An arginine on one strand of methylmalonyl-CoA epimerase offers a binder a positive charge, a long stem to lie against and a backbone open to hydrogen bonds. It sits within a broad site of strands, helices and loops, faced here by a helical minibinder of 72 residues. Every structure and binding change below is computed, and none has been measured.

Target sequence: MITGLDHVAIAVKNLEETVRLYETVLGLKAERIEPFPPQKVKVAIFRLGETKIELISPMSPESTVARFLEKRGEGLHHIAIQVDNLEETLEILKAKGVKLVDEKPRLGVEGVKVAFIHPKSMSGVLVELCQKH

Starting binder: METEAERLSRELMARMPGHVELLREVFGGDDQVEAMLRGNKDALRSFHFEFRRAFTAEEQALYDRIMELLDQ

Computed backbone of the complex, before any changes:
Amino acid sequence: MITGLDHVAIAVKNLEETVRLYETVLGLKAERIEPFPPQKVKVAIFRLGETKIELISPMSPESTVARFLEKRGEGLHHIAIQVDNLEETLEILKAKGVKLVDEKPRLGVEGVKVAFIHPKSMSGVLVELCQKH
Amino acid sequence: METEAERLSRELMARMPGHVELLREVFGGDDQVEAMLRGNKDALRSFHFEFRRAFTAEEQALYDRIMELLDQ
């Protein structure tokens, strides 16, 4: 069962400029901005209650985010949806004929179960399903 | 001949075939997949960043070992 929206990730060309845009247009305040120099990306987090908006920008043309921007342009990178039972959810989705990247949950190193729905089944949107408990 | 880092990179990618396909289709295309197969540090780091939440403990250990070999 869907229990909430965990985060929305948005790929942008200029992180600082987009942070200013979100602050002025929406009245939000970036909770933090974190560089990931080895991965050559920067991330800005806006917390909206229990949900987050994550802005992601490249620090160099070599990053996967830069390639995403080149191919798809600025915009929605993915959404992450919380579920209470990922195994059960995946079985229901399989029965509906949904194309899954992961047919079984992957237990990430932080103890969160994760699986992806392929964008072909979600109108071009990459959907992450996560179960924290 | 294939280096140890290249061999482990191929093993990691074989454990995550759907994510490799996403990389091709959405994030980086065929040239990034090829770079990972050759043990390219930046390509492997980008792949790890994109899918870090989905790496199992075993996959994370493989990734860490690959980075250790490439950082010598």

Substitutions are always in the binder. Each variant is compared with the parent sequence, the best design so far, which changes only when a variant outranks it.

## Variant 1: D31->E/M67->Q

Binder D31, in helix 3, forms a salt bridge with target R67, while binder M67 has no steady contact. Predicted affinity is essentially unchanged. Neither new residue engages the target, so this salt bridge appears dispensable.

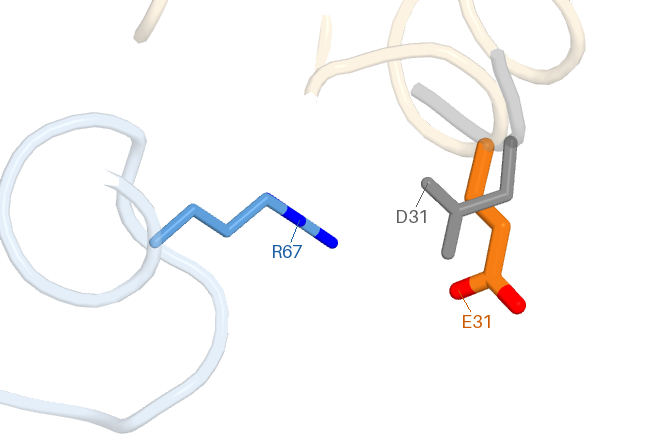
D31->E beside target R67, with the old side chain gray, the new one orange and target residues blue. The close-ups each come from a single predicted structure, whose polar contacts are dashed; some don't hold up in repeat predictions, and the text doesn't count them.

## Variant 2: F47->L

Binder F47, in helix 4, only grazes target T64. The substitution is predicted to be harmless. Leucine makes no steady contact, and the ring probably had little to contribute to the interface.

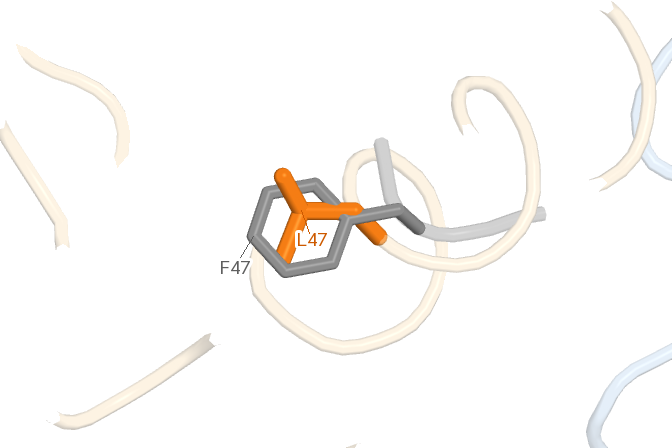
F47->L, with no target residue near enough to show.

## Variant 3: F27->G/F55->M

Binder F27, in helix 2, rests against target T64, F68, H77 and L126. Binder F55, in a loop, makes a backbone hydrogen bond with target V109. The variant ranks lower. Methionine keeps that bond, but glycine vacates the aromatic and aliphatic patch, which is the likelier cost.

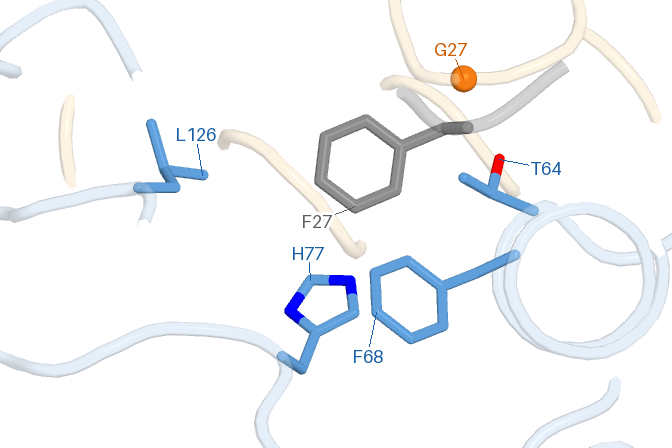
F27->G with target T64, F68, H77 and L126.

## Variant 4: R15->S

Binder R15, in helix 1, brushes target R106, the arginine introduced above. The ranking hardly moves. Serine is equally peripheral, so removing this positive charge seems to matter little.

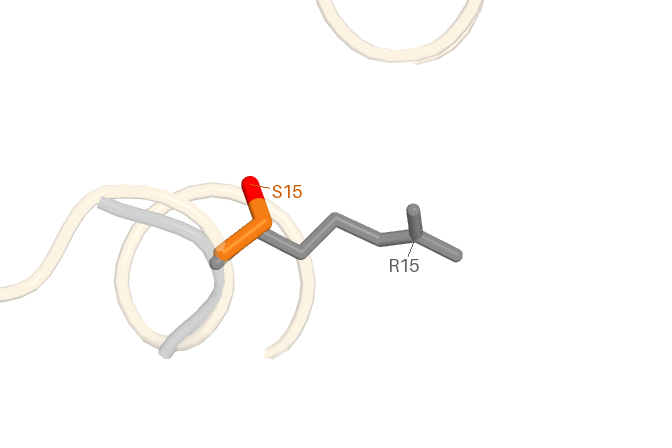
R15->S, with no target residue in drawing range.

## Variant 5: E50->Q/R53->V

In helix 4, binder E50 contacts target T64 and hydrogen-bonds to target H77, while binder R53 lies against target H7. The pair is predicted to bind worse. Glutamine bonds to T64 instead of H77, and valine meets target V114. Histidine may favor the carboxylate over an amide, though either substitution could be responsible.

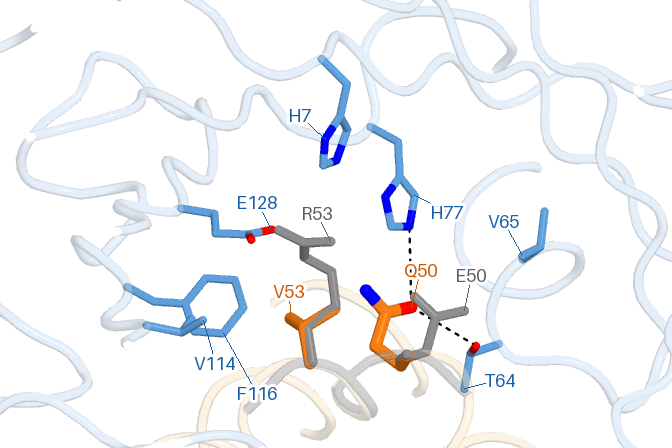
E50->Q/R53->V with target H7, T64, H77 and V114.

## Variant 6: L23->F

Binder L23, in helix 2, makes only glancing contact with target T64. Predicted affinity rises, and this variant becomes the parent sequence. Phenylalanine is just as marginal, so its own contacts do not explain the gain. It may reseat its neighbors: binder E50 gains a hydrogen bond to T64 and binder A54 reaches target V114, although some other contacts disappear.

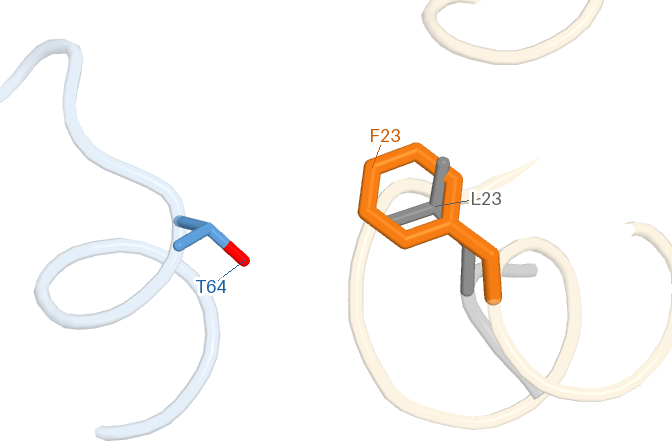
L23->F near target T64.

## Variant 7: L22->N/E50->T

Binder L22, in helix 2, nestles against target P119 and L126, and binder E50 now bonds to both T64 and H77 of the target. The variant ranks far lower, with no reliable placement on the target. Asparagine plausibly suits the nonpolar patch poorly, and threonine may be too short to replace glutamate.

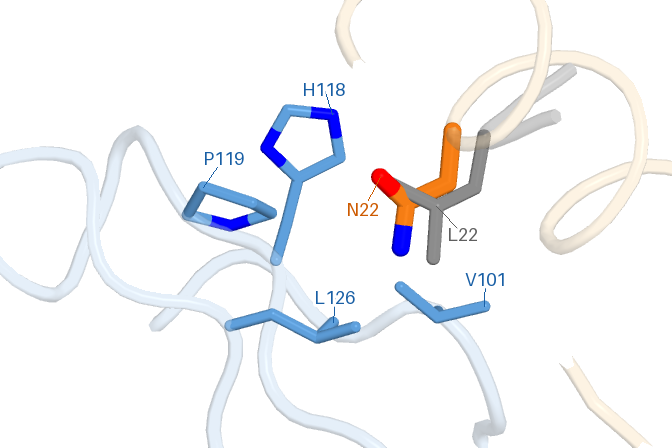
L22->N with target V101, H118, P119 and L126.

## Variant 8: F55->H/E59->N

Binder F55 holds target V109 through its backbone, and binder E59, in helix 5, forms a salt bridge with target R106. Predicted affinity falls sharply. Histidine preserves the backbone bond, but asparagine scarcely reaches R106, and binder A54 loses its own bond to that residue. A weakened hold on the arginine is a reasonable explanation.

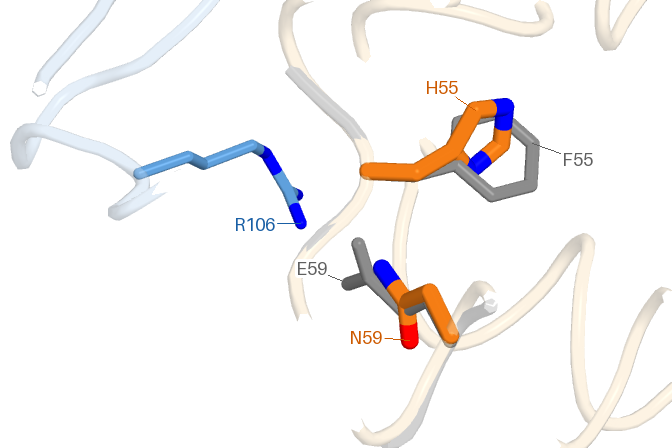
F55->H/E59->N with target R106.

## Variant 9: V26->F/E59->N

Binder V26, in helix 2, skims target F68, R72 and P119, while binder E59 pairs with target R106. This combination is predicted to be harmful. The new ring covers F68, R72, P119 and L126 of the target, but the salt bridge is gone again. Extra packing apparently fails to compensate, though its separate effect is unknown.

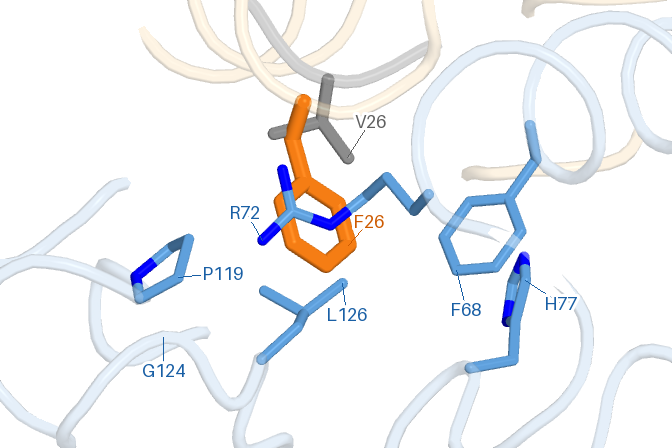
V26->F with target F68, R72, P119 and L126.

## Variant 10: S46->E/E50->D

Binder S46, in helix 4, sits against target T64, one turn from binder E50 and its bonds to target T64 and H77. The variant is predicted to bind much worse. E46 adds contacts with target Q39 and S63, but the shorter D50 misses H77. Binder F49 also leaves target I56, suggesting that crowding or lost reach shifts the helix.

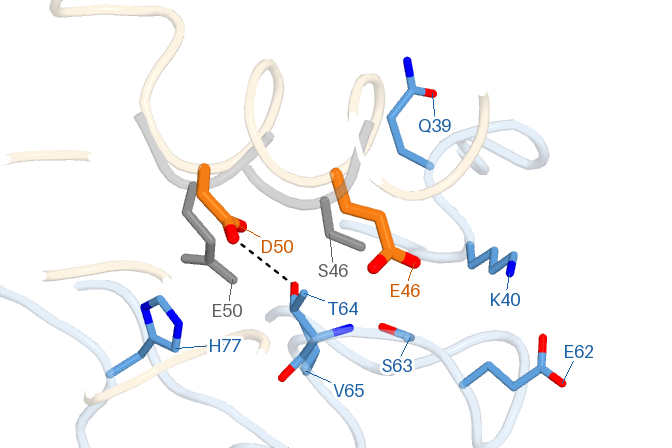
S46->E/E50->D with target Q39, S63, T64 and H77.

## Variant 11: G18->R/F55->Y

Binder G18, in helix 2, just reaches target V101, and binder F55 supplies the backbone bond to target V109. The ranking drops steeply. Arginine gains a salt bridge with target E103, yet tyrosine loses the backbone bond. The added hydroxyl may displace the loop, or position 18 may tolerate bulk poorly.

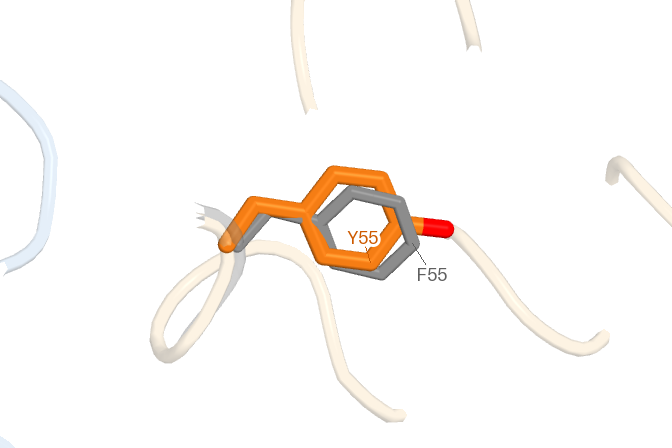
F55->Y, with no target residue close enough to appear.

## Variant 12: D31->Y

Binder D31 still pairs with target R67. With tyrosine here, predicted affinity falls. The ring finds no steady partner. Glutamate lost the same bridge without penalty in an earlier parent sequence, so the cost may come from bulk or lost charge; the contacts do not settle it.

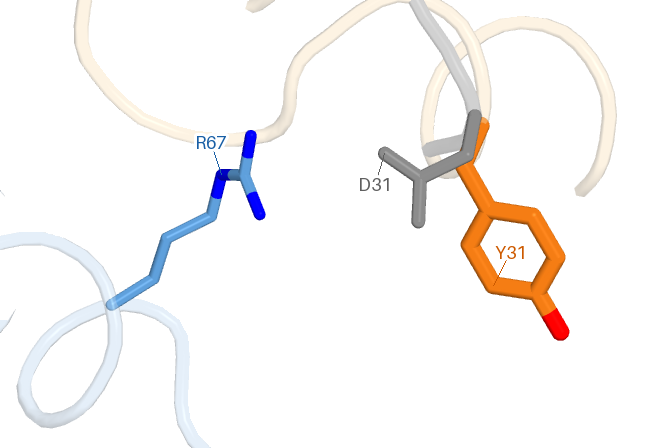
D31->Y beside target R67.

## Variant 13: L22->Q/E59->K

Binder L22 covers target P119 and L126, and binder E59 complements target R106. The substitutions are predicted to be very harmful, and the model finds no trustworthy arrangement of the complex. Glutamine brings polarity to a greasy patch, and lysine would be expected to repel the arginine.

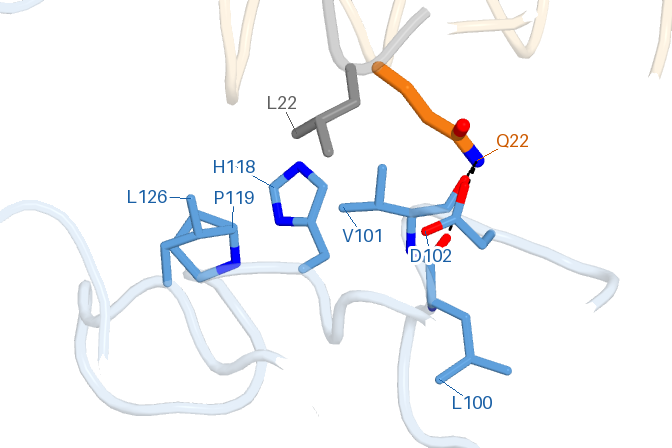
L22->Q with target V101, H118, P119 and L126.

## Variant 14: R45->N/S46->G

In helix 4, binder R45 leans on target P38 and Q39, and binder S46 on target T64. The variant is predicted to bind better and becomes the parent sequence. Asparagine keeps both contacts and adds a hydrogen bond to the P38 backbone, while glycine hardly meets T64. Binder F49 gains target V65, and binder Y63 bonds to Q39. Smaller side chains may let the helix settle closer, but neither substitution can be credited alone.

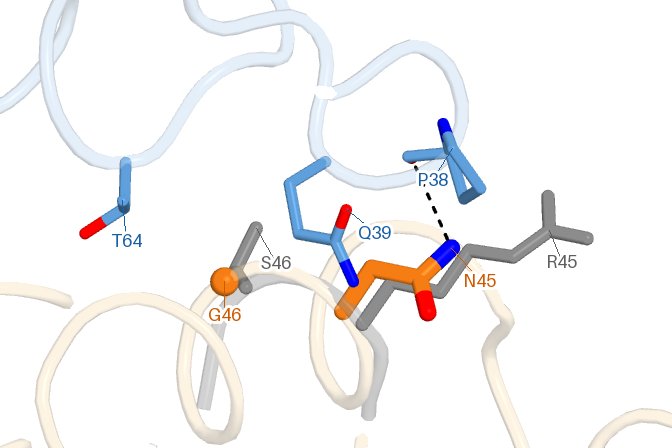
R45->N/S46->G with target P38, Q39 and T64.

## Variant 15: D42->E

Binder D42, in helix 4, forms a salt bridge with target K40 and touches target E62. The change is predicted to be neutral. Glutamate loses the bridge and lies near the like-charged E62, suggesting that this charge pairing contributes little.

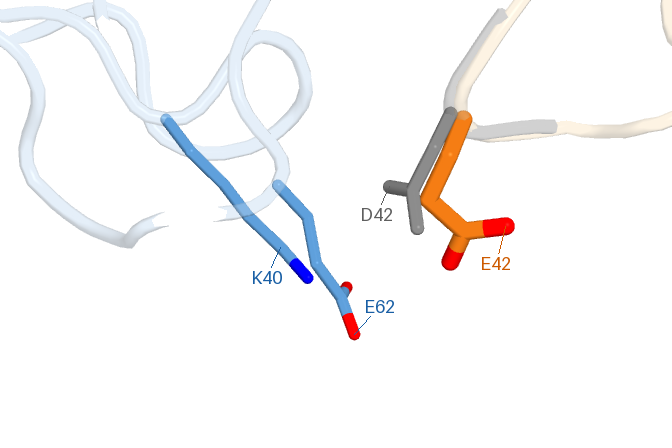
D42->E with target K40 and E62.

## Variant 16: G18->L/F49->V

Binder G18 lies at the edge of target V101. Binder F49, in helix 4, fills a pocket lined by target F36, Q39, V41, V43, I56 and V65. The variant ranks far lower and cannot be placed with confidence. Valine is probably too small for this largely hydrophobic pocket, although bulk at position 18 is again a suspect.

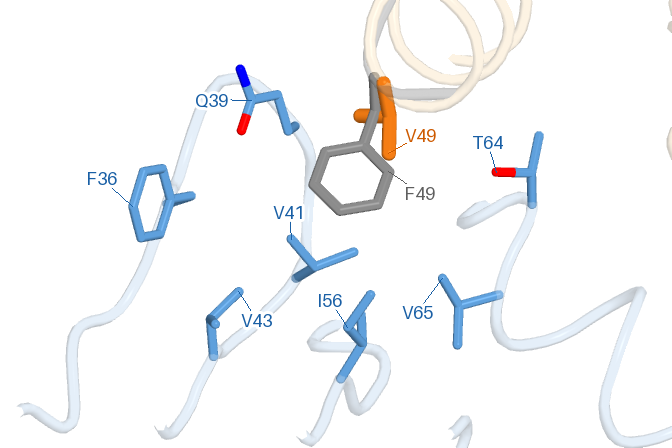
F49->V with target F36, Q39, V41, V43, I56 and V65.

## Variant 17: L22->K/F27->R

Binder L22 and F27 share target L126, with L22 also on target P119 and F27 on target F68 and H77. Predicted affinity falls a long way. Both replacements still make contact, and arginine bonds to the H77 backbone, but it also approaches the positive target R72. Repulsion and charges pressed onto nonpolar surface likely outweigh the new bond.

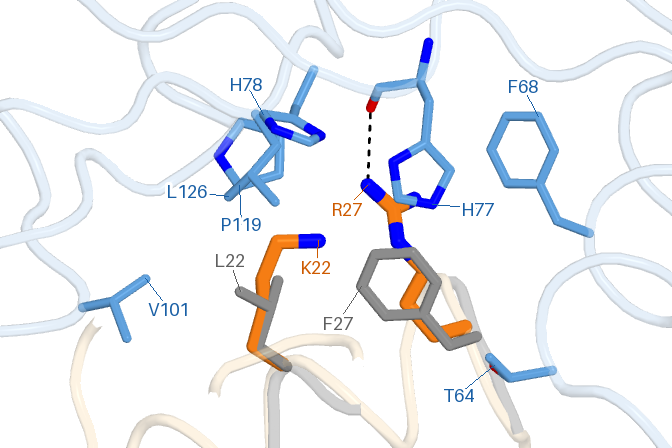
L22->K/F27->R with target F68, H77, P119 and L126.

## Variant 18: Q32->I/T56->S

Binder Q32, in helix 3, lies along target R67, and binder T56, in a loop, lightly touches target R106, L107 and V109. The pair ranks lower. Both replacements keep those contacts, so the cause may be indirect: binder E50 loses target T64, and binder F27 loses target L126.

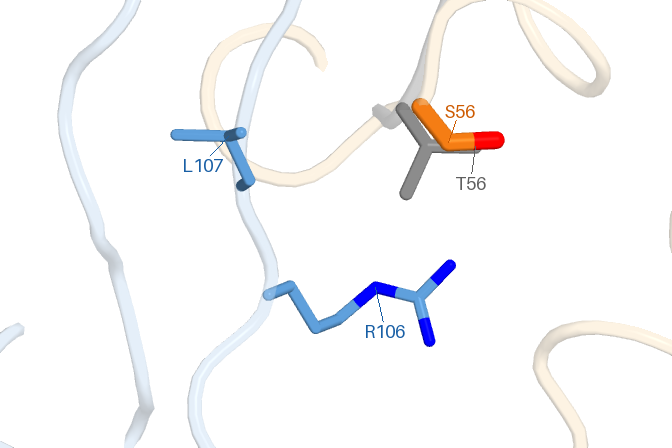
T56->S with target R106 and L107.

## What the target wants

The best design is variant 14, carrying L23->F/R45->N/S46->G. It ranks far above the start, and its interface is predicted with confidence.

Final binder: METEAERLSRELMARMPGHVELFREVFGGDDQVEAMLRGNKDALNGFHFEFRRAFTAEEQALYDRIMELLDQ

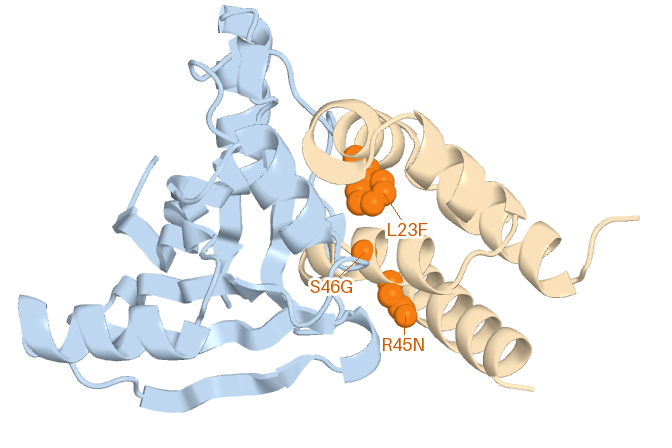
The final complex, with the target pale blue, the binder pale orange and the changed side chains as orange spheres.

The predictions favor hydrophobic anchors on the binder: F49 in the pocket around target F36 and I56, F27 against target F68 and L126, and L22 on target P119. Among polar residues, they favor glutamate at 50, long enough to reach target H77, and glutamate at 59, opposite target R106. They also favor keeping binder F55, whose backbone bonds to target V109. These preferences are inferred from paired substitutions.

Phenylalanine at 23 is predicted to help, as is asparagine at 45 together with glycine at 46. Binder positions 15, 42 and 47 tolerate the changes tried. The predictions argue against shrinking or charging the anchors, removing the acid at 59, placing tyrosine at 31 and, less certainly, enlarging positions 18 and 46.